# Side-chain replacements in a minibinder against a DUF4258 protein

The target is a DUF4258 domain-containing protein from Thermodesulfobacteriota.

Target sequence: MIEEIRKKVKTGDYRLTLHAFERCVERDISPDELKEVIISGEIIESYPEDKYGPSCLIWGMTERGRILHVQCSLNPIWIITAYDPTLNPEEWDADFKRRQ

Starting binder sequence: QRFSAKTVLRIVRLAIRFLERAIELFEKVNPEIVKKAREALKALRRFEKEMESHGGDEEVEVDSERFKGDELDDAFWIALQVQSESQELARQ

Here is the predicted structure of the unmutated complex.
Amino acid sequence: MIEEIRKKVKTGDYRLTLHAFERCVERDISPDELKEVIISGEIIESYPEDKYGPSCLIWGMTERGRILHVQCSLNPIWIITAYDPTLNPEEWDADFKRRQ
Amino acid sequence: QRFSAKTVLRIVRLAIRFLERAIELFEKVNPEIVKKAREALKALRRFEKEMESHGGDEEVEVDSERFKGDELDDAFWIALQVQSESQELARQ
Repeated sequence: MIEEIRKKVKTGDYRLTLHAFERCVERDISPDELKEVIISGEIIESYPEDKYGPSCLIWGMTERGRILHVQCSLNPIWIITAYDPTLNPEEWDADFKRRQ
Repeated sequence: QRFSAKTVLRIVRLAIRFLERAIELFEKVNPEIVKKAREALKALRRFEKEMESHGGDEEVEVDSERFKGDELDDAFWIALQVQSESQELARQ
């Protein structure tokens, strides 16, 4: 599953929702950071009944060491939202991969 | 994925402002960014005019195959990229 997502992202076969555009602007998240996280990261949650269709949450680290969560749908791939979980450290474990 | 036309216009106009700022900031610094920003601006201005033809509360379907044009898809990615680069420049 993650390898299929990575293959499509590497070829540019993914899109940015209007919601995700606004959230990335608010949170100073670049297109390069989104790609870095998806390529190197791992799926930490799955949402088979999300309102955007099946989607997942990907944990990853940018090249500069920023931890991000990226939520995307699976087929087709749309970036739904993205955020820095270290801004809410009480909600996540020490690795920022599991909810508390 | 349906939005009101006024919501779509607000987001499109935000992207337009980022592209216009990037052209101003990078015009003597990075002509490749300016070239990309001008191309993206053309696509977004055409889309802005299309959305202005709808009533503000009229629902439109976006984030779909219907709006999967290379120019428009690229324009939002470029707007996000140039906003990120503009913020980086402002911190120097």

All structures and binding outcomes described here are computed rather than measured.

## Candidate 1

Two replacements in binder helix 3, F to W at position 76 and R to I at position 91, make predicted binding far weaker. In the starting design, F76 lies against target L18 and F21, and R91 forms a salt bridge with target D28. The variant yields no reliable model of the complex. The larger indole may not fit, and isoleucine cannot pair with aspartate, but these effects are not separated.

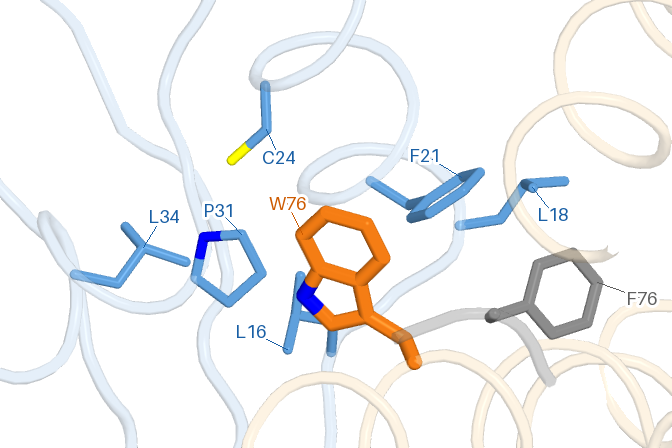
F to W at position 76, with the old side chain gray, the new one orange and target residues, including L18 and F21, blue. Throughout, dashed lines are the polar contacts of just the one model drawn; some don't hold up in repeat predictions, and the text doesn't count them.

## Candidate 2

With F to Y at position 3, V to L at position 8 and E to N at position 88, predicted affinity falls sharply. Loop residue Y3 still meets target L18, but L8 in helix 1 only grazes that leucine, where valine sat snugly. In helix 3, N88 loses a marginal contact with target R64, while W77 gains target I79. These modest shifts do not readily explain so large a fall.

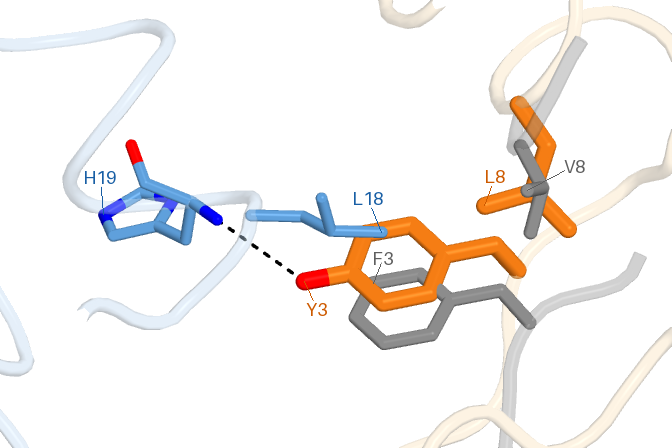
F to Y at position 3 and V to L at position 8, beside target L18 and H19.

## Candidate 3

The combination of D to E at position 63, S to V at position 64 and D to Q at position 73 is predicted to be strongly deleterious. Loop residue D63 rests against target T17 and W78 and hydrogen-bonds to the L18 backbone. Glutamate loses all of this, perhaps because its extra methylene misplaces the carboxylate. Position 64 remains peripheral, and Q73 in helix 3 trades a salt bridge with target R15 for a hydrogen bond to the L16 backbone.

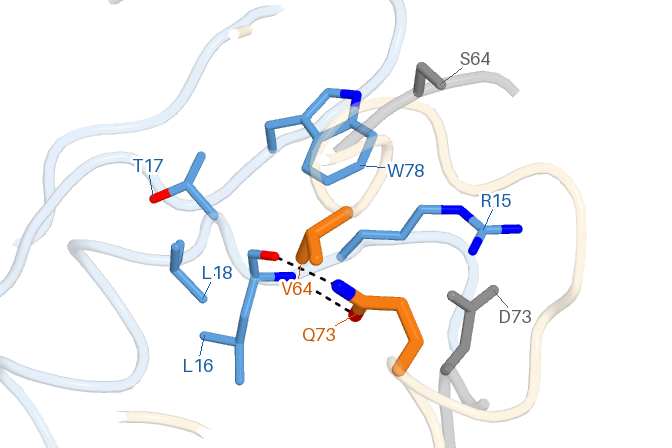
D to Q at position 73 and S to V at position 64, near target R15, L16 and W78.

## Candidate 4

This candidate carries I to V at position 11, L to F at position 14 and D to E at position 63, and its predicted affinity is much lower. In helix 1, I11 originally touches target L18, F21 and E22, while L14 skims F21. No dependable binding geometry emerges, so lost packing by valine, crowding by phenylalanine and a disturbed D63 site all remain possible causes.

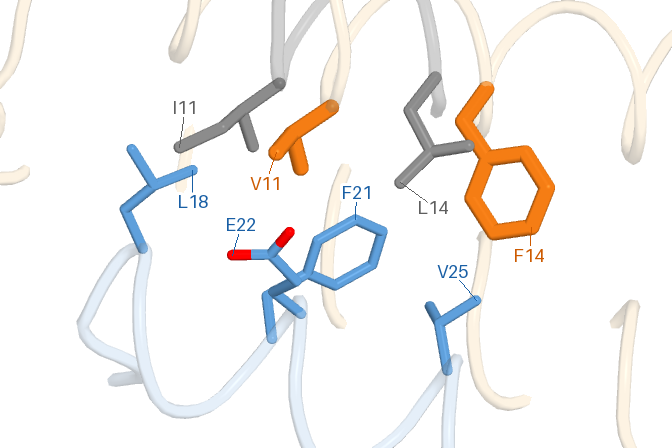
I to V at position 11 and L to F at position 14, with target L18, F21, E22 and V25.

## Candidate 5

After F to P at position 3, F to Y at position 47 and Q to H at position 83, predicted affinity rises. H83 in helix 3 settles against target V25, whereas glutamine had no stable partner, although binder L80 loses its own contact with V25. P3 gives up target L18, and position 47 in helix 2 stays off the interface. The histidine ring plausibly helps by covering the valine, but it is not tested alone. All three replacements enter the running best.

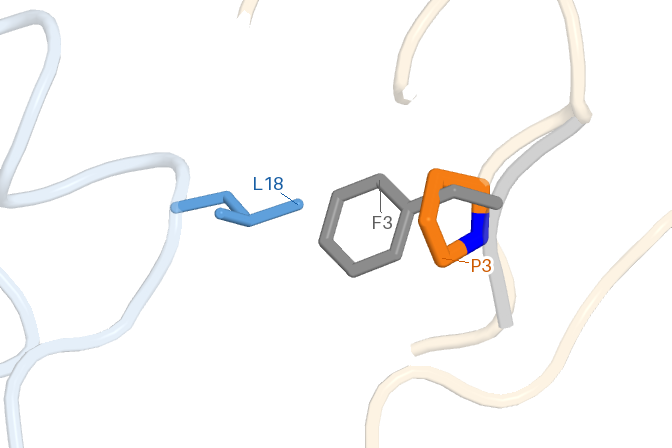
F to P at position 3, shown with target L18.

## Candidate 6

V to T at position 8 is predicted to be neutral. Threonine shares valine's branched shape and keeps the helix 1 contact with target L18, suggesting that a hydroxyl is tolerated here. Binder W77 gains a hydrogen bond to the target Y14 backbone without evident benefit, and V8 is retained.

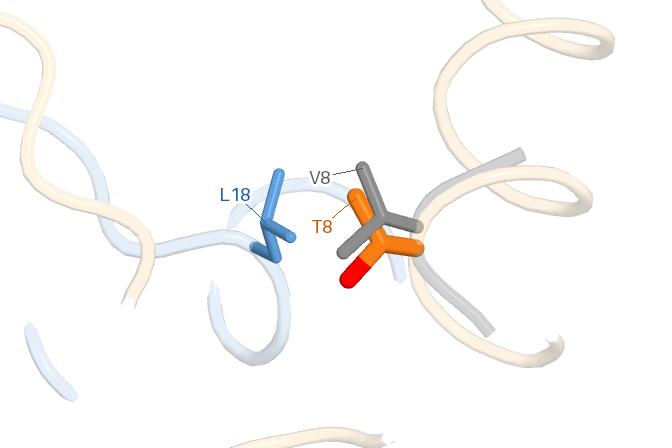
V to T at position 8, next to target L18.

## Candidate 7

In helix 3, W to I at position 77, Q to S at position 81 and S to A at position 84 leave predicted affinity about level. W77 spans target Y14, R15, L16, P31, L34 and I79, while isoleucine reaches only Y14, L16 and P31. S81 and A84 preserve contacts with target P31 and S30 respectively, and L80 regains target V25. A smaller hydrophobic residue seems adequate in this combination, but the running best is unchanged.

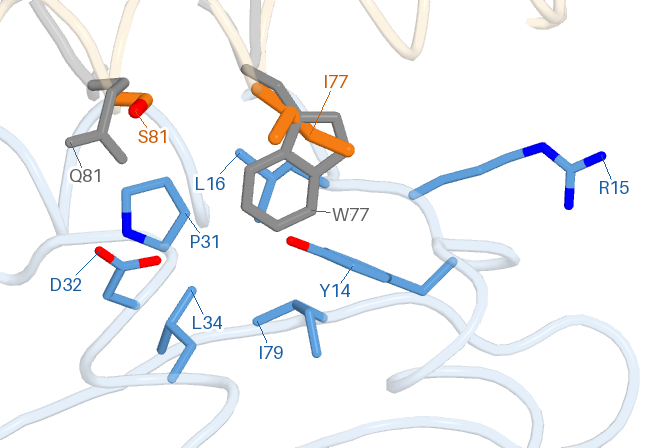
W to I at position 77 and Q to S at position 81, among target residues including Y14, L16 and P31.

## Candidate 8

Together, L to F at position 80, H to F at position 83 and Q to G at position 87 are predicted to diminish binding greatly. L80 fits against target F21, C24 and P31. Phenylalanine also reaches L16, S30 and L34, but the binder shifts, its W77 leaves target L16 and P31, and F83 only brushes V25. The bulk at position 80 may displace its neighbours, and glycine may destabilize helix 3.

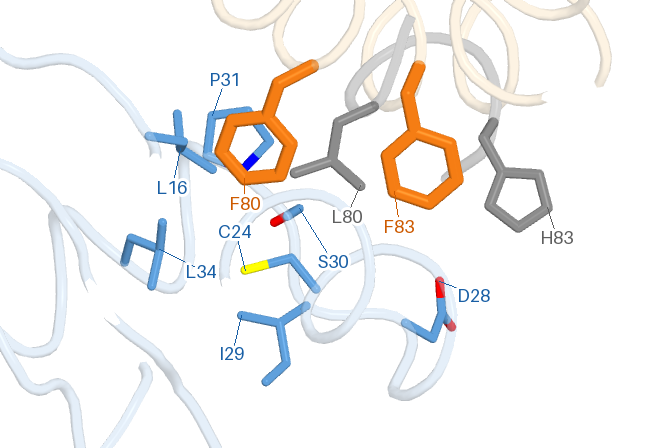
L to F at position 80 and H to F at position 83, with target residues including L16, C24 and P31.

## Candidate 9

When F to V at position 76 accompanies A to L at position 79, predicted binding is much weaker. Both original helix 3 residues meet target F21, and F76 also covers L18. The variant cannot be placed on the target with confidence. Moving bulk along the helix may leave a gap at position 76 and a clash at position 79.

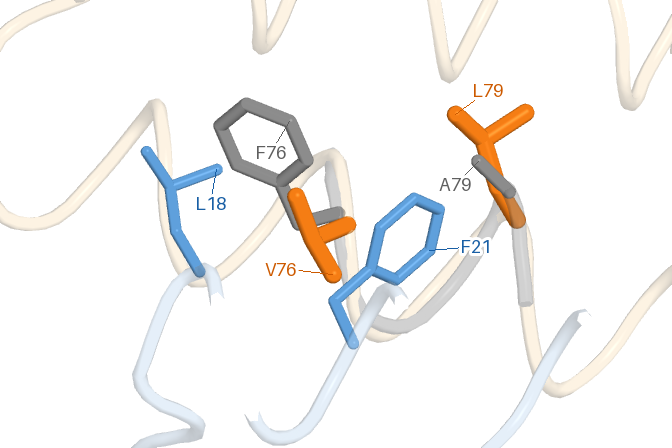
F to V at position 76 and A to L at position 79, beside target L18 and F21.

## Candidate 10

K to L at position 68 and D to Q at position 73 are jointly predicted to boost binding. The loop lysine had no lasting contact, whereas leucine offers a nonpolar surface to target L18. Q73 lies along target R15 and L16, and its longer amide side chain hydrogen-bonds to the L16 backbone. Binder D63 also recovers its starting contacts. Since Q73 appeared in the unfavorable candidate 3, any benefit from it can apparently be outweighed. Both replacements are carried forward.

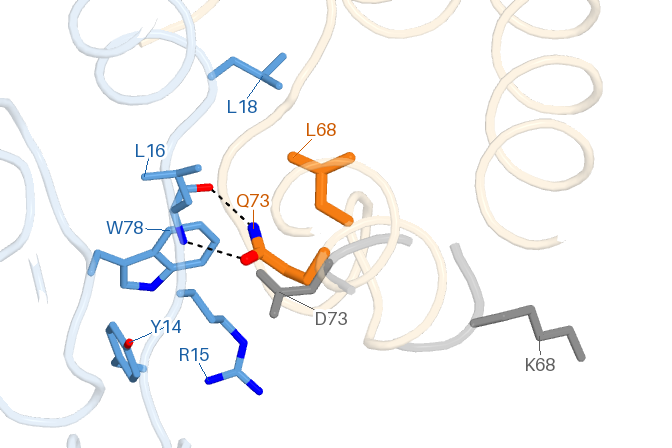
D to Q at position 73 and K to L at position 68, near target R15, L16 and L18.

## Candidate 11

Q to E at position 73 with W to E at position 77 makes predicted affinity fall steeply. No trustworthy complex is obtained. Glutamate at position 77 would put a charge on the largely nonpolar target patch around L16, P31 and L34. At position 73 it removes the amide's hydrogen-bond donor, which the target L16 backbone may need.

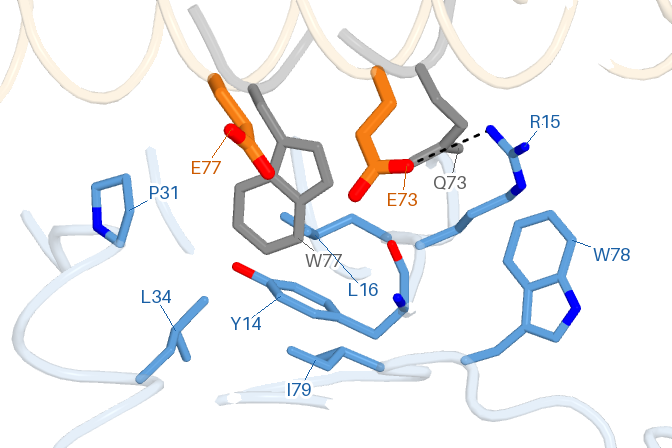
W to E at position 77 and Q to E at position 73, with target residues including R15, L16 and P31.

## Candidate 12

For S to A at position 53, predicted binding is essentially unchanged. Neither side chain at this helix 2 position engages the target, and the replacement is not kept.

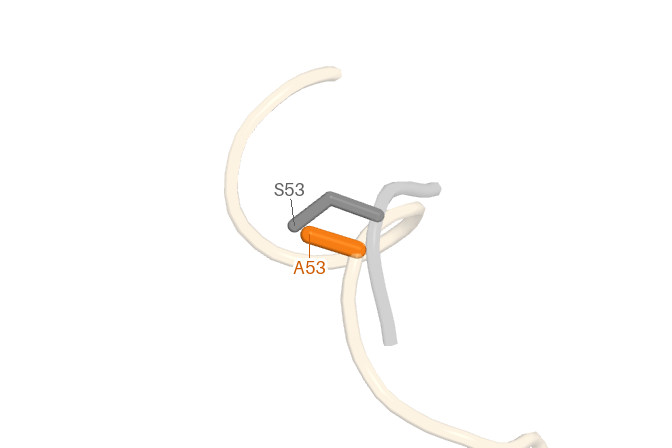
S to A at position 53, with no target residue near enough to draw.

## Candidate 13

K to R at position 6 is predicted to be neutral. This helix 1 position keeps its positive charge and still has no persistent target partner. A hydrogen bond appears between binder Q1 and target Y52, but the running best stands.

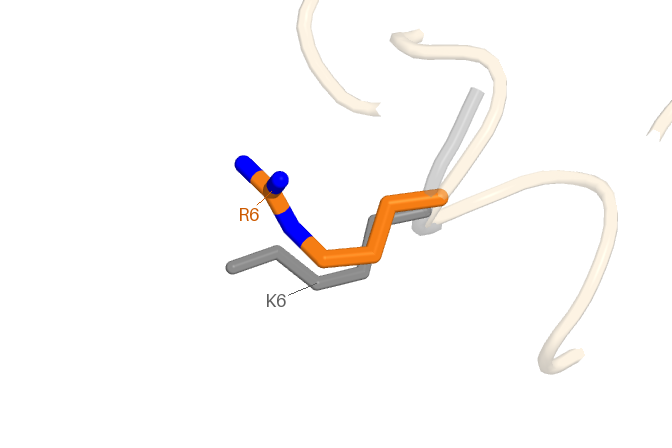
K to R at position 6, too far from any target residue for one to be drawn.

## Candidate 14

With D to E at position 63 and W to F at position 77, predicted affinity is lower. E63 abandons target T17, L18 and W78 for a hydrogen bond to Y52, and binder L68 also loses L18. The smaller ring of F77 no longer reaches target L34 or I79. Either replacement could be responsible.

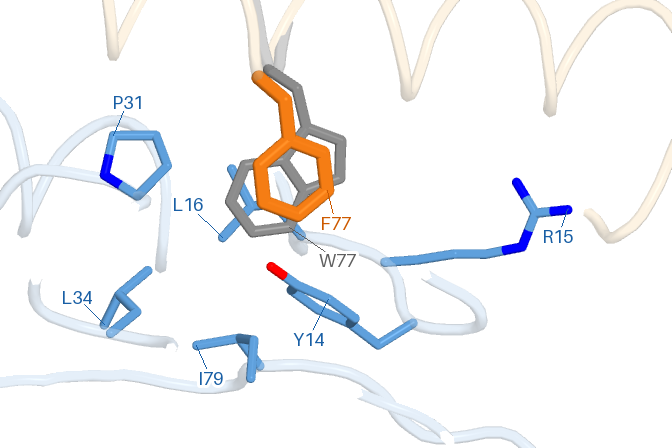
W to F at position 77, among target Y14, R15, L16, P31, L34 and I79.

## Candidate 15

A single replacement in helix 1, F to I at position 18, is predicted to be beneficial. Phenylalanine touched target F21 and V25, and isoleucine keeps only V25. However, binder L14 now rests on both, and H83 gains a hydrogen bond to target D28. Removing the ring probably lets neighbouring side chains seat more closely. This candidate becomes the running best.

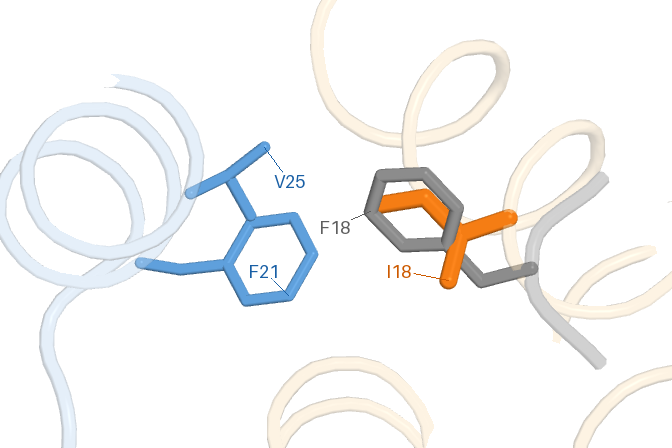
F to I at position 18, beside target F21 and V25.

## Candidate 16

Pairing W to L at position 77 with H to L at position 83 gives weaker predicted binding. L77 loses target R15, L34 and I79, and L83 keeps V25 but cannot hydrogen-bond to D28. Binder V8 and D63 also lose contact with target L18, although P3 gains it. Isoleucine at position 77 had the same reduced footprint in the neutral candidate 7, so the loss of histidine may matter here.

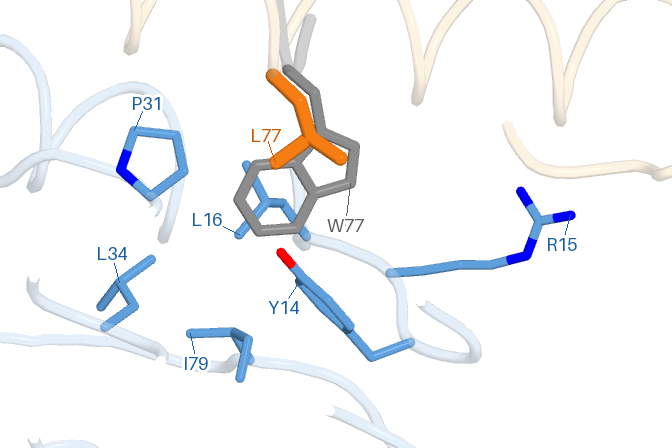
W to L at position 77, with target Y14, R15, L16, P31, L34 and I79.

## Candidate 17

Following F to L at position 67 and Q to D at position 81, predicted affinity is about the same. Loop position 67 makes no consistent contact either way, and D81 still meets target P31. Binder D63 loses target T17 and its hydrogen bond to L18 at no apparent cost. Neither replacement is adopted.

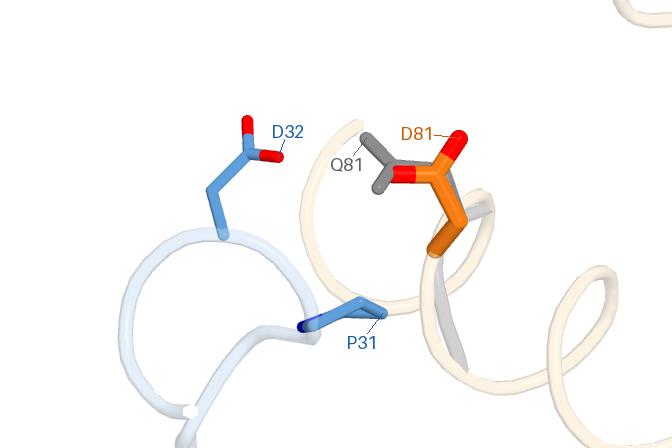
Q to D at position 81, beside target P31 and D32.

## The final design and what the target favors

The overall best is candidate 15, whose predicted binding is far stronger than that of the start and whose interface is modelled with confidence. It carries F to P at position 3, F to I at position 18, F to Y at position 47, K to L at position 68, D to Q at position 73 and Q to H at position 83.

Final binder sequence: QRPSAKTVLRIVRLAIRILERAIELFEKVNPEIVKKAREALKALRRYEKEMESHGGDEEVEVDSERFLGDELQDAFWIALQVHSESQELARQ

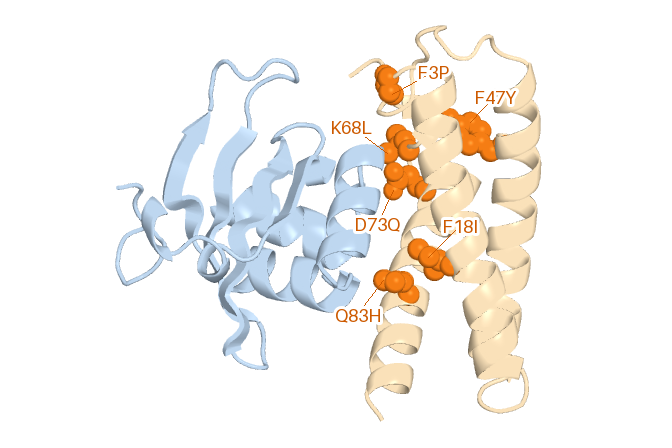
The final complex, with the target pale blue, the binder pale orange and side chains that differ from the start as orange spheres.

The predictions favor closely fitted nonpolar side chains over target L18, F21 and V25. The binder supplies V8, I11, L14, A15 and I18 from helix 1, V62 from a loop, and an aromatic F76, small A79 and medium-sized L80 from helix 3. Isoleucine is preferred to phenylalanine at position 18, the only gain traced to a single replacement. L68 is retained, although its contact does not persist in the final model.

The target patch around Y14, L16 and P31 favors a hydrophobic residue at binder position 77, with tryptophan covering it most fully. Polar binder residues complete the modelled interface: a short carboxylate at position 63 and an amide at position 73 bond to the target backbone, H83 bonds to target D28, and R10 and E88 pair with target E22 and R64.

The predictions disfavor resizing F76, enlarging A79 or L80, placing glutamate at positions 73 and 77, lengthening D63, and making H83 purely nonpolar. Each of these cautions comes from combined replacements, so its individual weight remains uncertain.